# Redesigning a nanobody against a Methanobrevibacter metal-binding protein

The target is a metal-binding protein from Methanobrevibacter: MCDKIALVSCSGLSPLGLVVRAASVELALENENIVAACITEYSAQPNNCSPILDDAKIVTITGCTDDCASVILNDKDVNAIKNISADAIVKAYDLNPLDAVRLDDDGEKAVEILKKYILKELENI

The starting binder is this nanobody, numbered sequentially: DVQLVESGGGLVQPGGSLRLSCAASESLPDDDELAWYRQGPGEQRELVAVILEDGSLNYADSVKGRFTISRDNAKNMVYLLMSNLRPEDTAVYYCNRLALSPWGQGTQVTVSS

Predicted complex (target, then binder):
Amino acid sequence: MCDKIALVSCSGLSPLGLVVRAASVELALENENIVAACITEYSAQPNNCSPILDDAKIVTITGCTDDCASVILNDKDVNAIKNISADAIVKAYDLNPLDAVRLDDDGEKAVEILKKYILKELENI
Amino acid sequence: DVQLVESGGGLVQPGGSLRLSCAASESLPDDDELAWYRQGPGEQRELVAVILEDGSLNYADSVKGRFTISRDNAKNMVYLLMSNLRPEDTAVYYCNRLALSPWGQGTQVTVSS
């Protein structure tokens, strides 16, 4: 059986948060071994990790500078095997998503670049 | 995994130059994206320069025209050549593959008269 990969992200309301959610969900829909999880859904449950976090290799995708996904995972004694900064990706490609409701042109480009980047990093696992 | 270790920092006067080095523990694929970041006192870490997958280069606006990123695949090295340094360039500089953690210890650059 192939091990599952969980893409765990912060559920921010920013344009970058939308990019991260879109990229994560699209990858999960396109790949049966990938699941997308929102870390804030699990942060409210004391002393419990989601069963998905127990059985999967964890890759965090941060859409904010506060790295909240890593803070929450550390509180639950869960270690990510990779931590990916979406902010670094959009800055490296001179992209500036501005719409938090719908993907604008830079948001669409950022999603495609982030998906390609994530898939490349997952090949090294 | 590949380890990247920064060196070459120091104290330099405004207008001076400095070359930072980043040694990789093993060879990096030609299409790996490689970056320098910096973090000033009390500030968040920011991307300074990057070599993208296709070999093209990009820089933060604050350093364009003053900093140059490069790599030497034969030596497994990444460099940041900094010229015309300003006090606001004072920071700990980090080298890493783009967008990945964890970070190394970095190398301190202090620009002061």
């Amino acid at each position: 059986m192939c091990d599952k990969i969980a893409l765990v992200s912060c559920s921010g309301l920013s344009p970058l948060g939308l990019v991260v959610r879109a990229a994560s969900v699209e990858l999960a829909l396109e790949n049966e071994n990938i699941v997308a999880a929102c870390i804030t859904e699990y942060s409210a449950q004391p002393n419990n990790c989601s069963p998905i976090l127990d059985d999967a290799k964890i890759v965090t995708i941060t859409g904010c500078t506060d790295d909240c996904a890593s803070v929450i995972l550390n509180d639950k004694d869960v270690n990510a095997i990779k931590n990916i900064s979406a902010d670094a990706i959009v800055k490296a490609y001179d992209l500036n998503p501005l719409d938090a409701v719908r993907l604008d042109d830079d948001g669409e480009k950022a999603v495609e670049i982030l998906k390609k980047y994530i898939l490349k990093e997952l090949e090294n696992i | 995994d590949v380890q990247l270790v920064e060196s070459g920092g120091g104290l330099v006067q405004p207008g001076g130059s400095l070359r930072l080095s980043c040694a990789a523990s093993e060879s990096l694929p030609d299409d790996d994206e490689l970056a320098w970041y910096r973090q000033g006192p009390g500030e968040q870490r920011e991307l300074v320069a990057v070599i993208l997958e296709d070999g093209s280069l990009n820089y933060a606006d604050s350093v364009k025209g003053r900093f140059t990123i490069s790599r030497d695949n034969a030596k497994n090295m990444v460099y940041l050549l900094m010229s015309n340094l300003r006090p606001e360039d004072t920071a700990v500089y980090y080298c890493n593959r783009l967008a990945l953690s964890p970070w190394g210890q970095g190398t301190q650059v202090t620009v002061s008269s």

All structures and effects described here are a model's predictions, plausible but untested by experiment.

## 1. What does changing glutamate 53 to aspartate do?

The binder's Glu53, in CDR2, forms a salt bridge with target Lys116. Shortening it leaves predicted affinity about the same, so the starting design remains the template for the next trial. Asp53 keeps the bridge and hydrogen-bonds to target Tyr93, suggesting that either acid serves here.

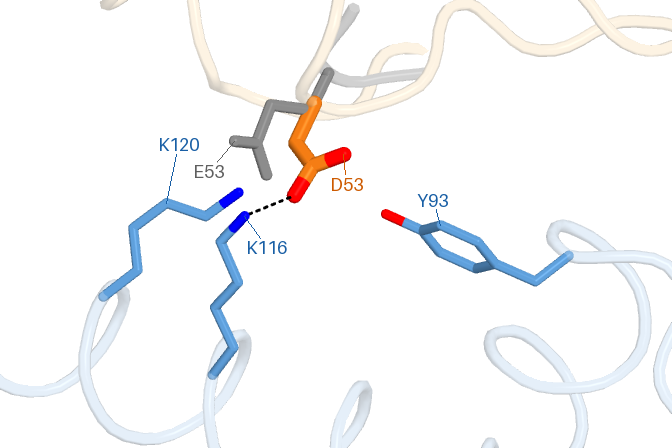
Glutamate 53 (gray) to aspartate (orange), with target Tyr93, Lys116 and Lys120 (blue). Here and below, any dashes link polar atoms that lie close in one sampled model; a bond that most other predictions lack is treated as absent in the text.

## 2. What about valine 50 to serine, asparagine 58 to histidine and serine 101 to histidine?

The binder's Val50 rests against target Ala92, Asn58 hydrogen-bonds to target Ala92 and Asp94, and Ser101 to target Asn83. The predicted effect is neutral, and the template stays. Ser50 nearly loses Ala92, while His58 packs there and His101 lies against Asn83, so gains may offset losses.

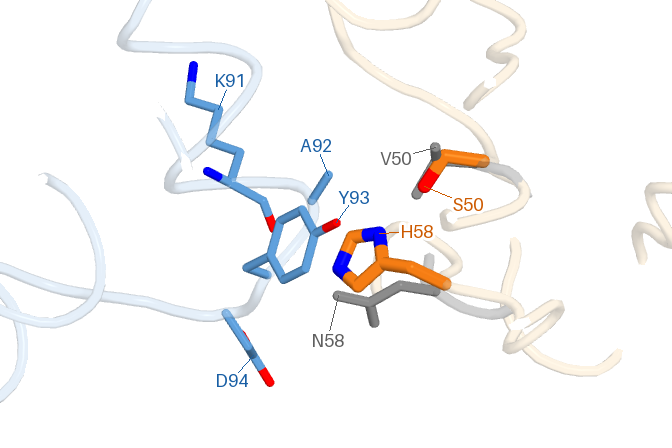
Asparagine 58 to histidine and valine 50 to serine, beside target Lys91 through Asp94.

## 3. How does valine 50 to tryptophan fare?

Here the binder's Val50, touching target Ala92, changes alone. Predicted affinity rises, and Trp50 joins the template. It both packs against Ala92 and hydrogen-bonds to its backbone. Alanine's small side chain probably leaves room for a broad ring that carries its own hydrogen-bond donor.

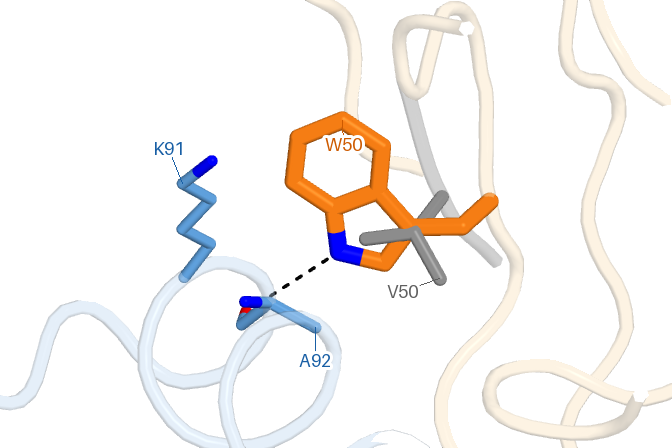
Valine 50 to tryptophan, with target Lys91 and Ala92.

## 4. What follows from leucine 52 to phenylalanine and leucine 98 to phenylalanine?

In the template, Leu52 contacts target Tyr93, and Leu98, in CDR3, contacts target Ala92. The pair is computed to be unfavorable and is dropped. Phe52 keeps its contact and Phe98 adds target Ala88, Ile89 and Tyr117. However, binder Glu33 trades Tyr93 for Tyr117, and binder Asp31 loses its salt bridge to target Lys120. The extra packing may not repay these disturbed polar contacts.

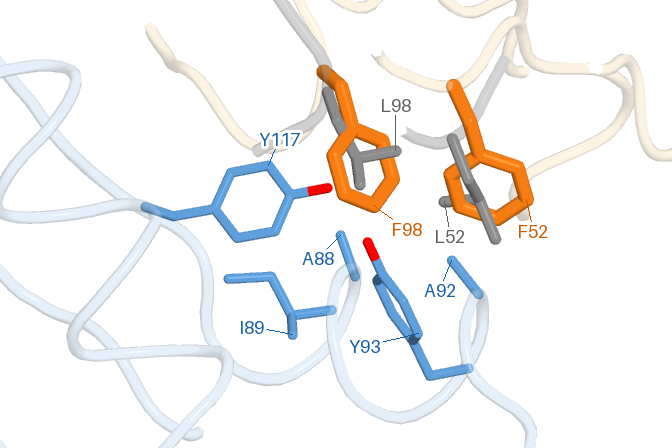
Leucines 52 and 98 to phenylalanine, with target Ala88, Ile89, Ala92, Tyr93 and Tyr117.

## 5. What comes of glutamate 33 to phenylalanine, leucine 52 to methionine and leucine 100 to isoleucine?

The binder's Glu33 hydrogen-bonds to target Tyr93, which Leu52 also touches, while Leu100 lies against target Lys82 and Glu121. Predicted affinity falls sharply, so none is kept. Met52 and Ile100 retain their partners, but Phe33 loses the hydrogen bond, and binder Ala99 loses its backbone bond to target Ser85. Both losses could matter, though no single substitution can be blamed.

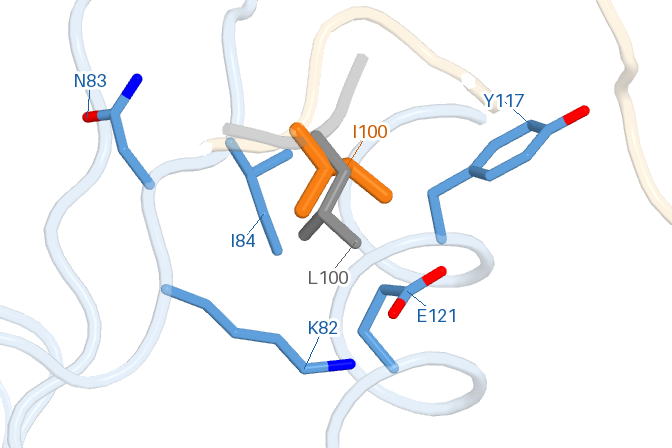
Leucine 100 to isoleucine, with target Lys82, Tyr117 and Glu121.

## 6. How do tryptophan 50 to valine and alanine 99 to glycine play out?

The binder's Trp50 holds target Ala92, while Ala99 bonds to the backbone of target Ser85 and nestles against target Ile89 and Tyr117. This combination is predicted to weaken binding and is set aside. Gly99 keeps only the Ser85 bond, and Val50 cannot make tryptophan's hydrogen bond. Undoing trial 3 could explain the decline, leaving glycine's share uncertain.

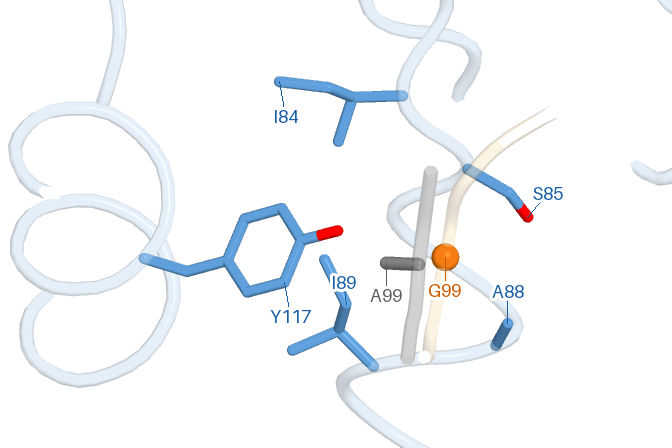
Alanine 99 to glycine, with target Ser85, Ile89 and Tyr117.

## 7. What happens with aspartate 31 to glutamate, glutamate 33 to aspartate and leucine 52 to tyrosine?

The binder's Asp31 pairs with target Lys120, while Glu33 and Leu52 share target Tyr93. The predicted effect is strongly negative, and the template stands. The variant cannot be placed reliably on the target, so contacts offer no explanation. Charge is conserved, which hints that side-chain reach or bulk matters.

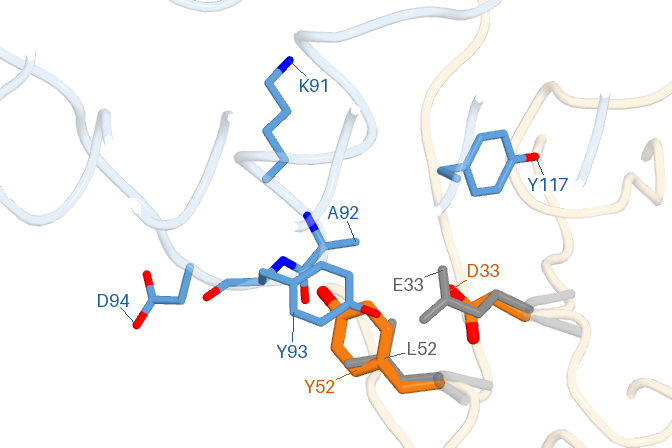
Leucine 52 to tyrosine and glutamate 33 to aspartate, overlaid on the template's pose near target Tyr93 and Tyr117.

## 8. What do serine 101 to histidine and proline 102 to serine bring?

The binder's Ser101 hydrogen-bonds to target Asn83, whereas Pro102 has no lasting target contact. Together the substitutions are computed to be favorable, and both enter the template. His101 keeps the backbone bond and packs against target Asn83 and Ser85, while Ser102 has no steady partner. Added packing or a freer backbone may help, but His101 also appeared in the neutral trial 2 and cannot take sole credit.

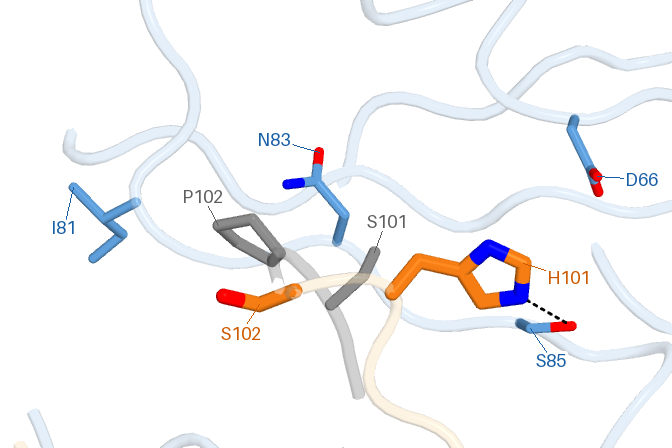
Serine 101 to histidine and proline 102 to serine, with target Asn83 and Ser85.

## 9. How about leucine 52 to valine and leucine 98 to serine?

These binder leucines cover target Tyr93 and Ala92, respectively. Predicted affinity falls steeply, and both leucines stay. No dependable binding arrangement emerges, so the loss of hydrophobic cover on this target helix is only a plausible cause.

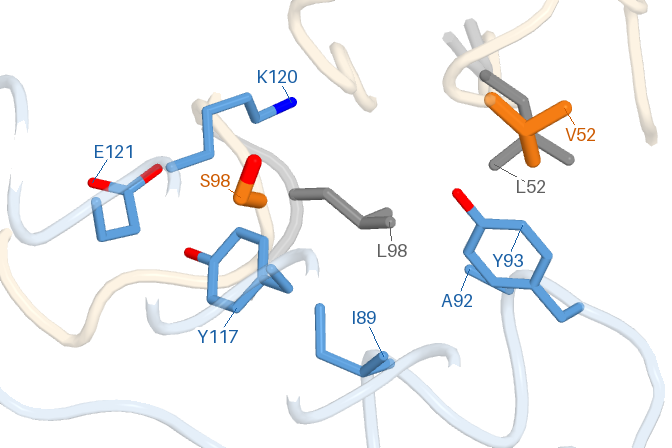
Leucine 98 to serine and leucine 52 to valine, with target Ile89, Ala92 and Tyr93.

## 10. Where do glutamate 53 to aspartate and histidine 101 to glycine lead?

The binder's Glu53 pairs with target Lys116, and His101 lies over target Asn83 and Ser85. Predicted binding hardly changes, and the template is retained. Asp53 loses the bridge this time, and Gly101 keeps only the backbone bond to Asn83. A likely repulsion between binder Arg97 and target Lys82 also disappears, perhaps compensating.

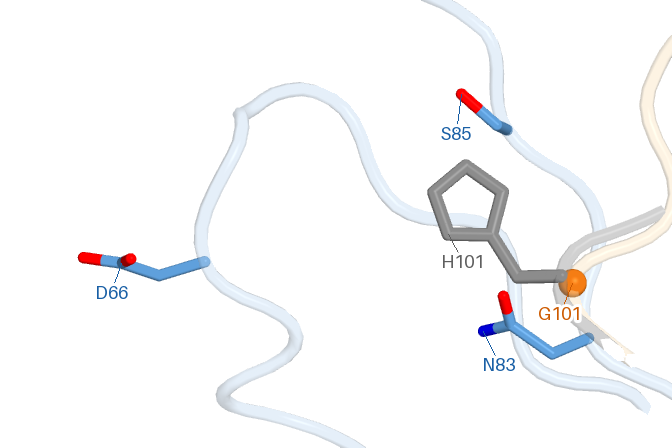
Histidine 101 to glycine, with target Asp66, Asn83 and Ser85.

## 11. What is the effect of alanine 99 to leucine?

The binder's Ala99 sits against target Ile89 and Tyr117, with its backbone bonded to target Ser85 and Tyr117. The substitution is predicted to weaken binding, so alanine stays. Leu99 preserves all these contacts and adds target Ala88, so the contacts do not explain the result. The space may simply be tight for leucine.

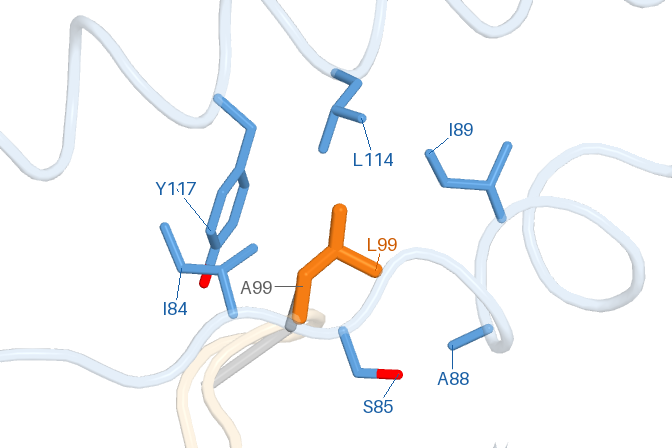
Alanine 99 to leucine, with target Ser85, Ala88, Ile89 and Tyr117.

## 12. What results from glutamate 33 to isoleucine, arginine 97 to lysine and leucine 98 to tyrosine?

The binder's Glu33 bonds to target Tyr93, Arg97 pairs with target Glu121, and Leu98 touches target Ala92. The set is computed to be highly unfavorable and is discarded. Its position on the target is too uncertain to read contacts from, although isoleucine's side chain cannot supply Glu33's hydrogen bond.

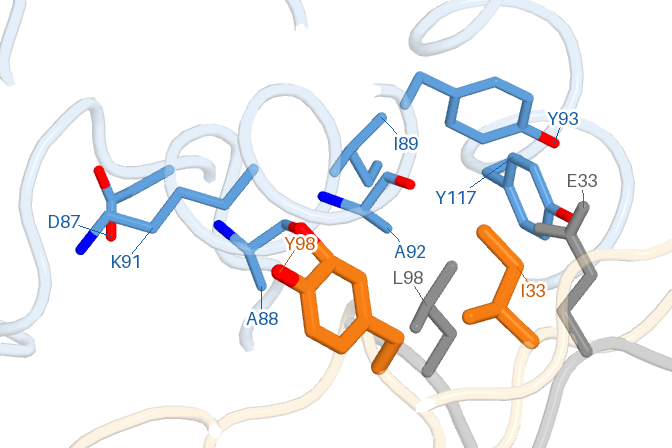
Leucine 98 to tyrosine and glutamate 33 to isoleucine, with target Ala92, Tyr93 and Tyr117.

## 13. How do aspartate 31 to glutamate, leucine 98 to arginine and leucine 100 to valine fare?

The binder's Asp31, Leu98 and Leu100 meet target Lys120, Ala92 and Glu121, respectively. This trial is predicted to weaken binding greatly, leaving the template unchanged. The modelled complex is again unreliable. A charge at hydrophobic position 98 is one suspect, but its effect is not isolated.

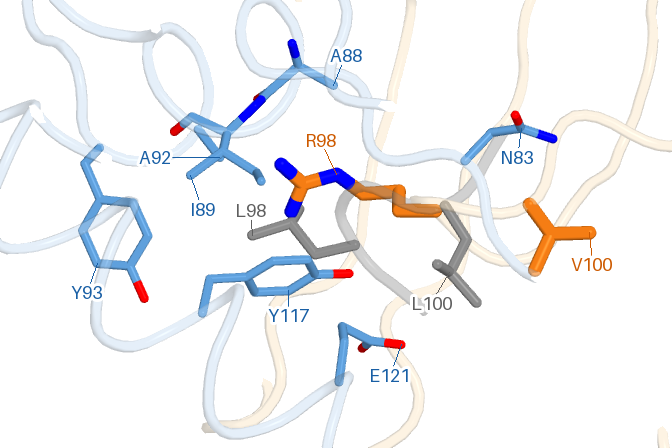
Leucine 98 to arginine and leucine 100 to valine, with target Ala92, Tyr117 and Glu121.

## 14. What about aspartate 32 to tryptophan and arginine 97 to asparagine?

The binder's Asp32 grazes target Lys120, while Arg97 bridges to target Glu121 near the like-charged target Lys82. The predicted effect is large and negative, and neither is adopted. Both new residues only brush Glu121, and binder Asp31 loses its bridge to Lys120. Losing these charge pairs is a likely cause.

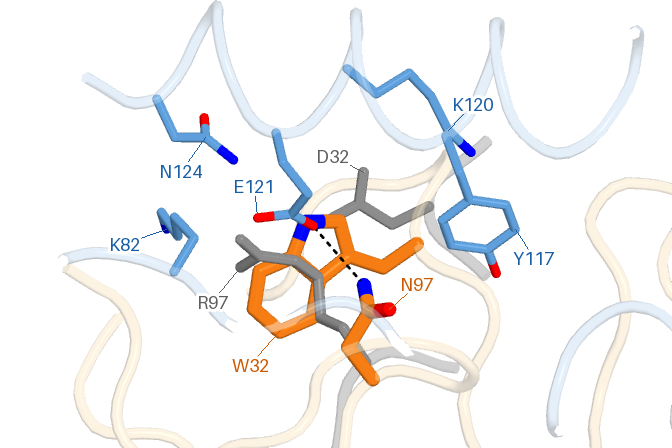
Arginine 97 to asparagine and aspartate 32 to tryptophan, with target Lys82, Lys120 and Glu121.

## 15. What comes of proline 29 to aspartate, glutamate 53 to aspartate and histidine 101 to leucine?

The binder's Pro29 has no stable partner, Glu53 pairs with target Lys116, and His101 covers target Asn83 and Ser85. Predicted affinity rises, and all three pass into the template. Asp29 bridges to target Lys120 despite nearby target Glu123, and Asp53 holds Lys116. Leu101 keeps the backbone bond and extends its packing to target Asp67 and Ile84. The new bridge and broader packing may both contribute.

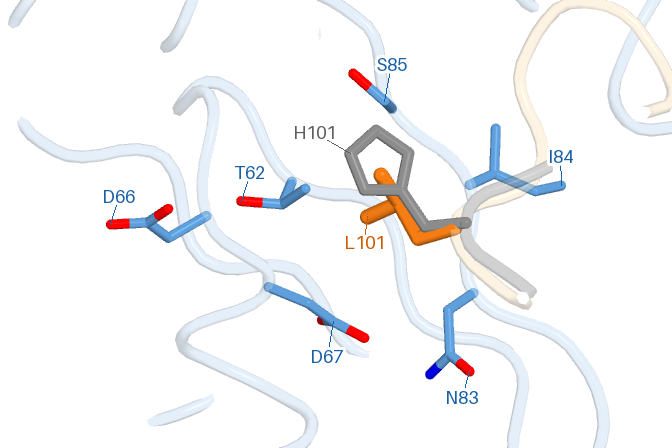
Histidine 101 to leucine, with target Asp67, Asn83, Ile84 and Ser85.

## 16. What happens with aspartate 32 to serine and glutamate 33 to alanine?

The template's Asp32 now bridges to target Lys120, and Glu33 bonds to target Tyr93. Replacing them is computed to be unfavorable, so both acids remain. Ser32 scarcely reaches Lys120, and Ala33 contacts target Tyr117, which binder Ala99 loses. The missing salt bridge and hydrogen bonds probably account for the decline.

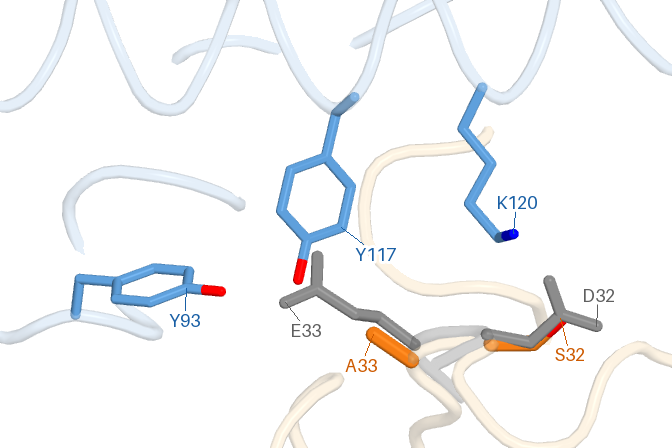
Glutamate 33 to alanine and aspartate 32 to serine, with target Tyr93, Tyr117 and Lys120.

## What this target wants from a binder

The best design carries Asp29, Trp50, Asp53, Leu101 and Ser102, and is predicted to bind far better than the start: DVQLVESGGGLVQPGGSLRLSCAASESLDDDDELAWYRQGPGEQRELVAWILDDGSLNYADSVKGRFTISRDNAKNMVYLLMSNLRPEDTAVYYCNRLALLSWGQGTQVTVSS

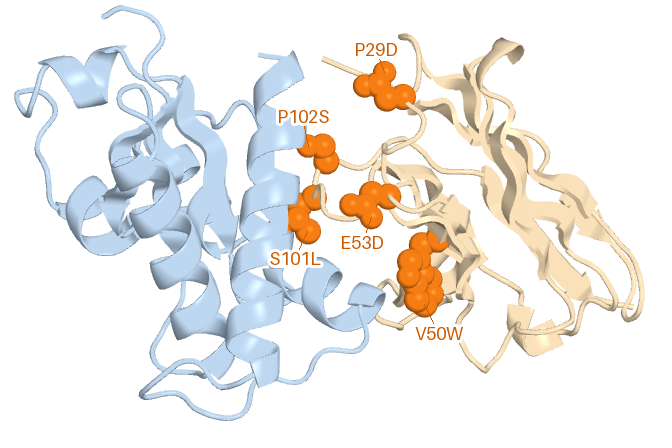
The final complex, with the target pale blue, the binder pale orange and substituted side chains as orange spheres.

The predictions favor matched charges along one target helix: binder aspartates 29, 31 and 32 around target Lys120, either acid at 53 near target Lys116, and Arg97 opposite target Glu121. On the neighboring helix, they favor binder Trp50 and Leu98 against target Ala92, and binder Glu33 and Leu52 against target Tyr93.

Binder positions 99 and 101 anchor CDR3 through backbone bonds to Ser85 and Asn83 of a target strand. Alanine suits 99 better than leucine, while 101 is more tolerant, with leucine packing most widely.

The predictions argue against enlarging binder Ala99, removing the CDR1 acids or replacing Arg97. Every variant altering binder Glu33, Leu52 or Leu98 also lowers predicted affinity, though always alongside other substitutions, so their individual importance remains an inference.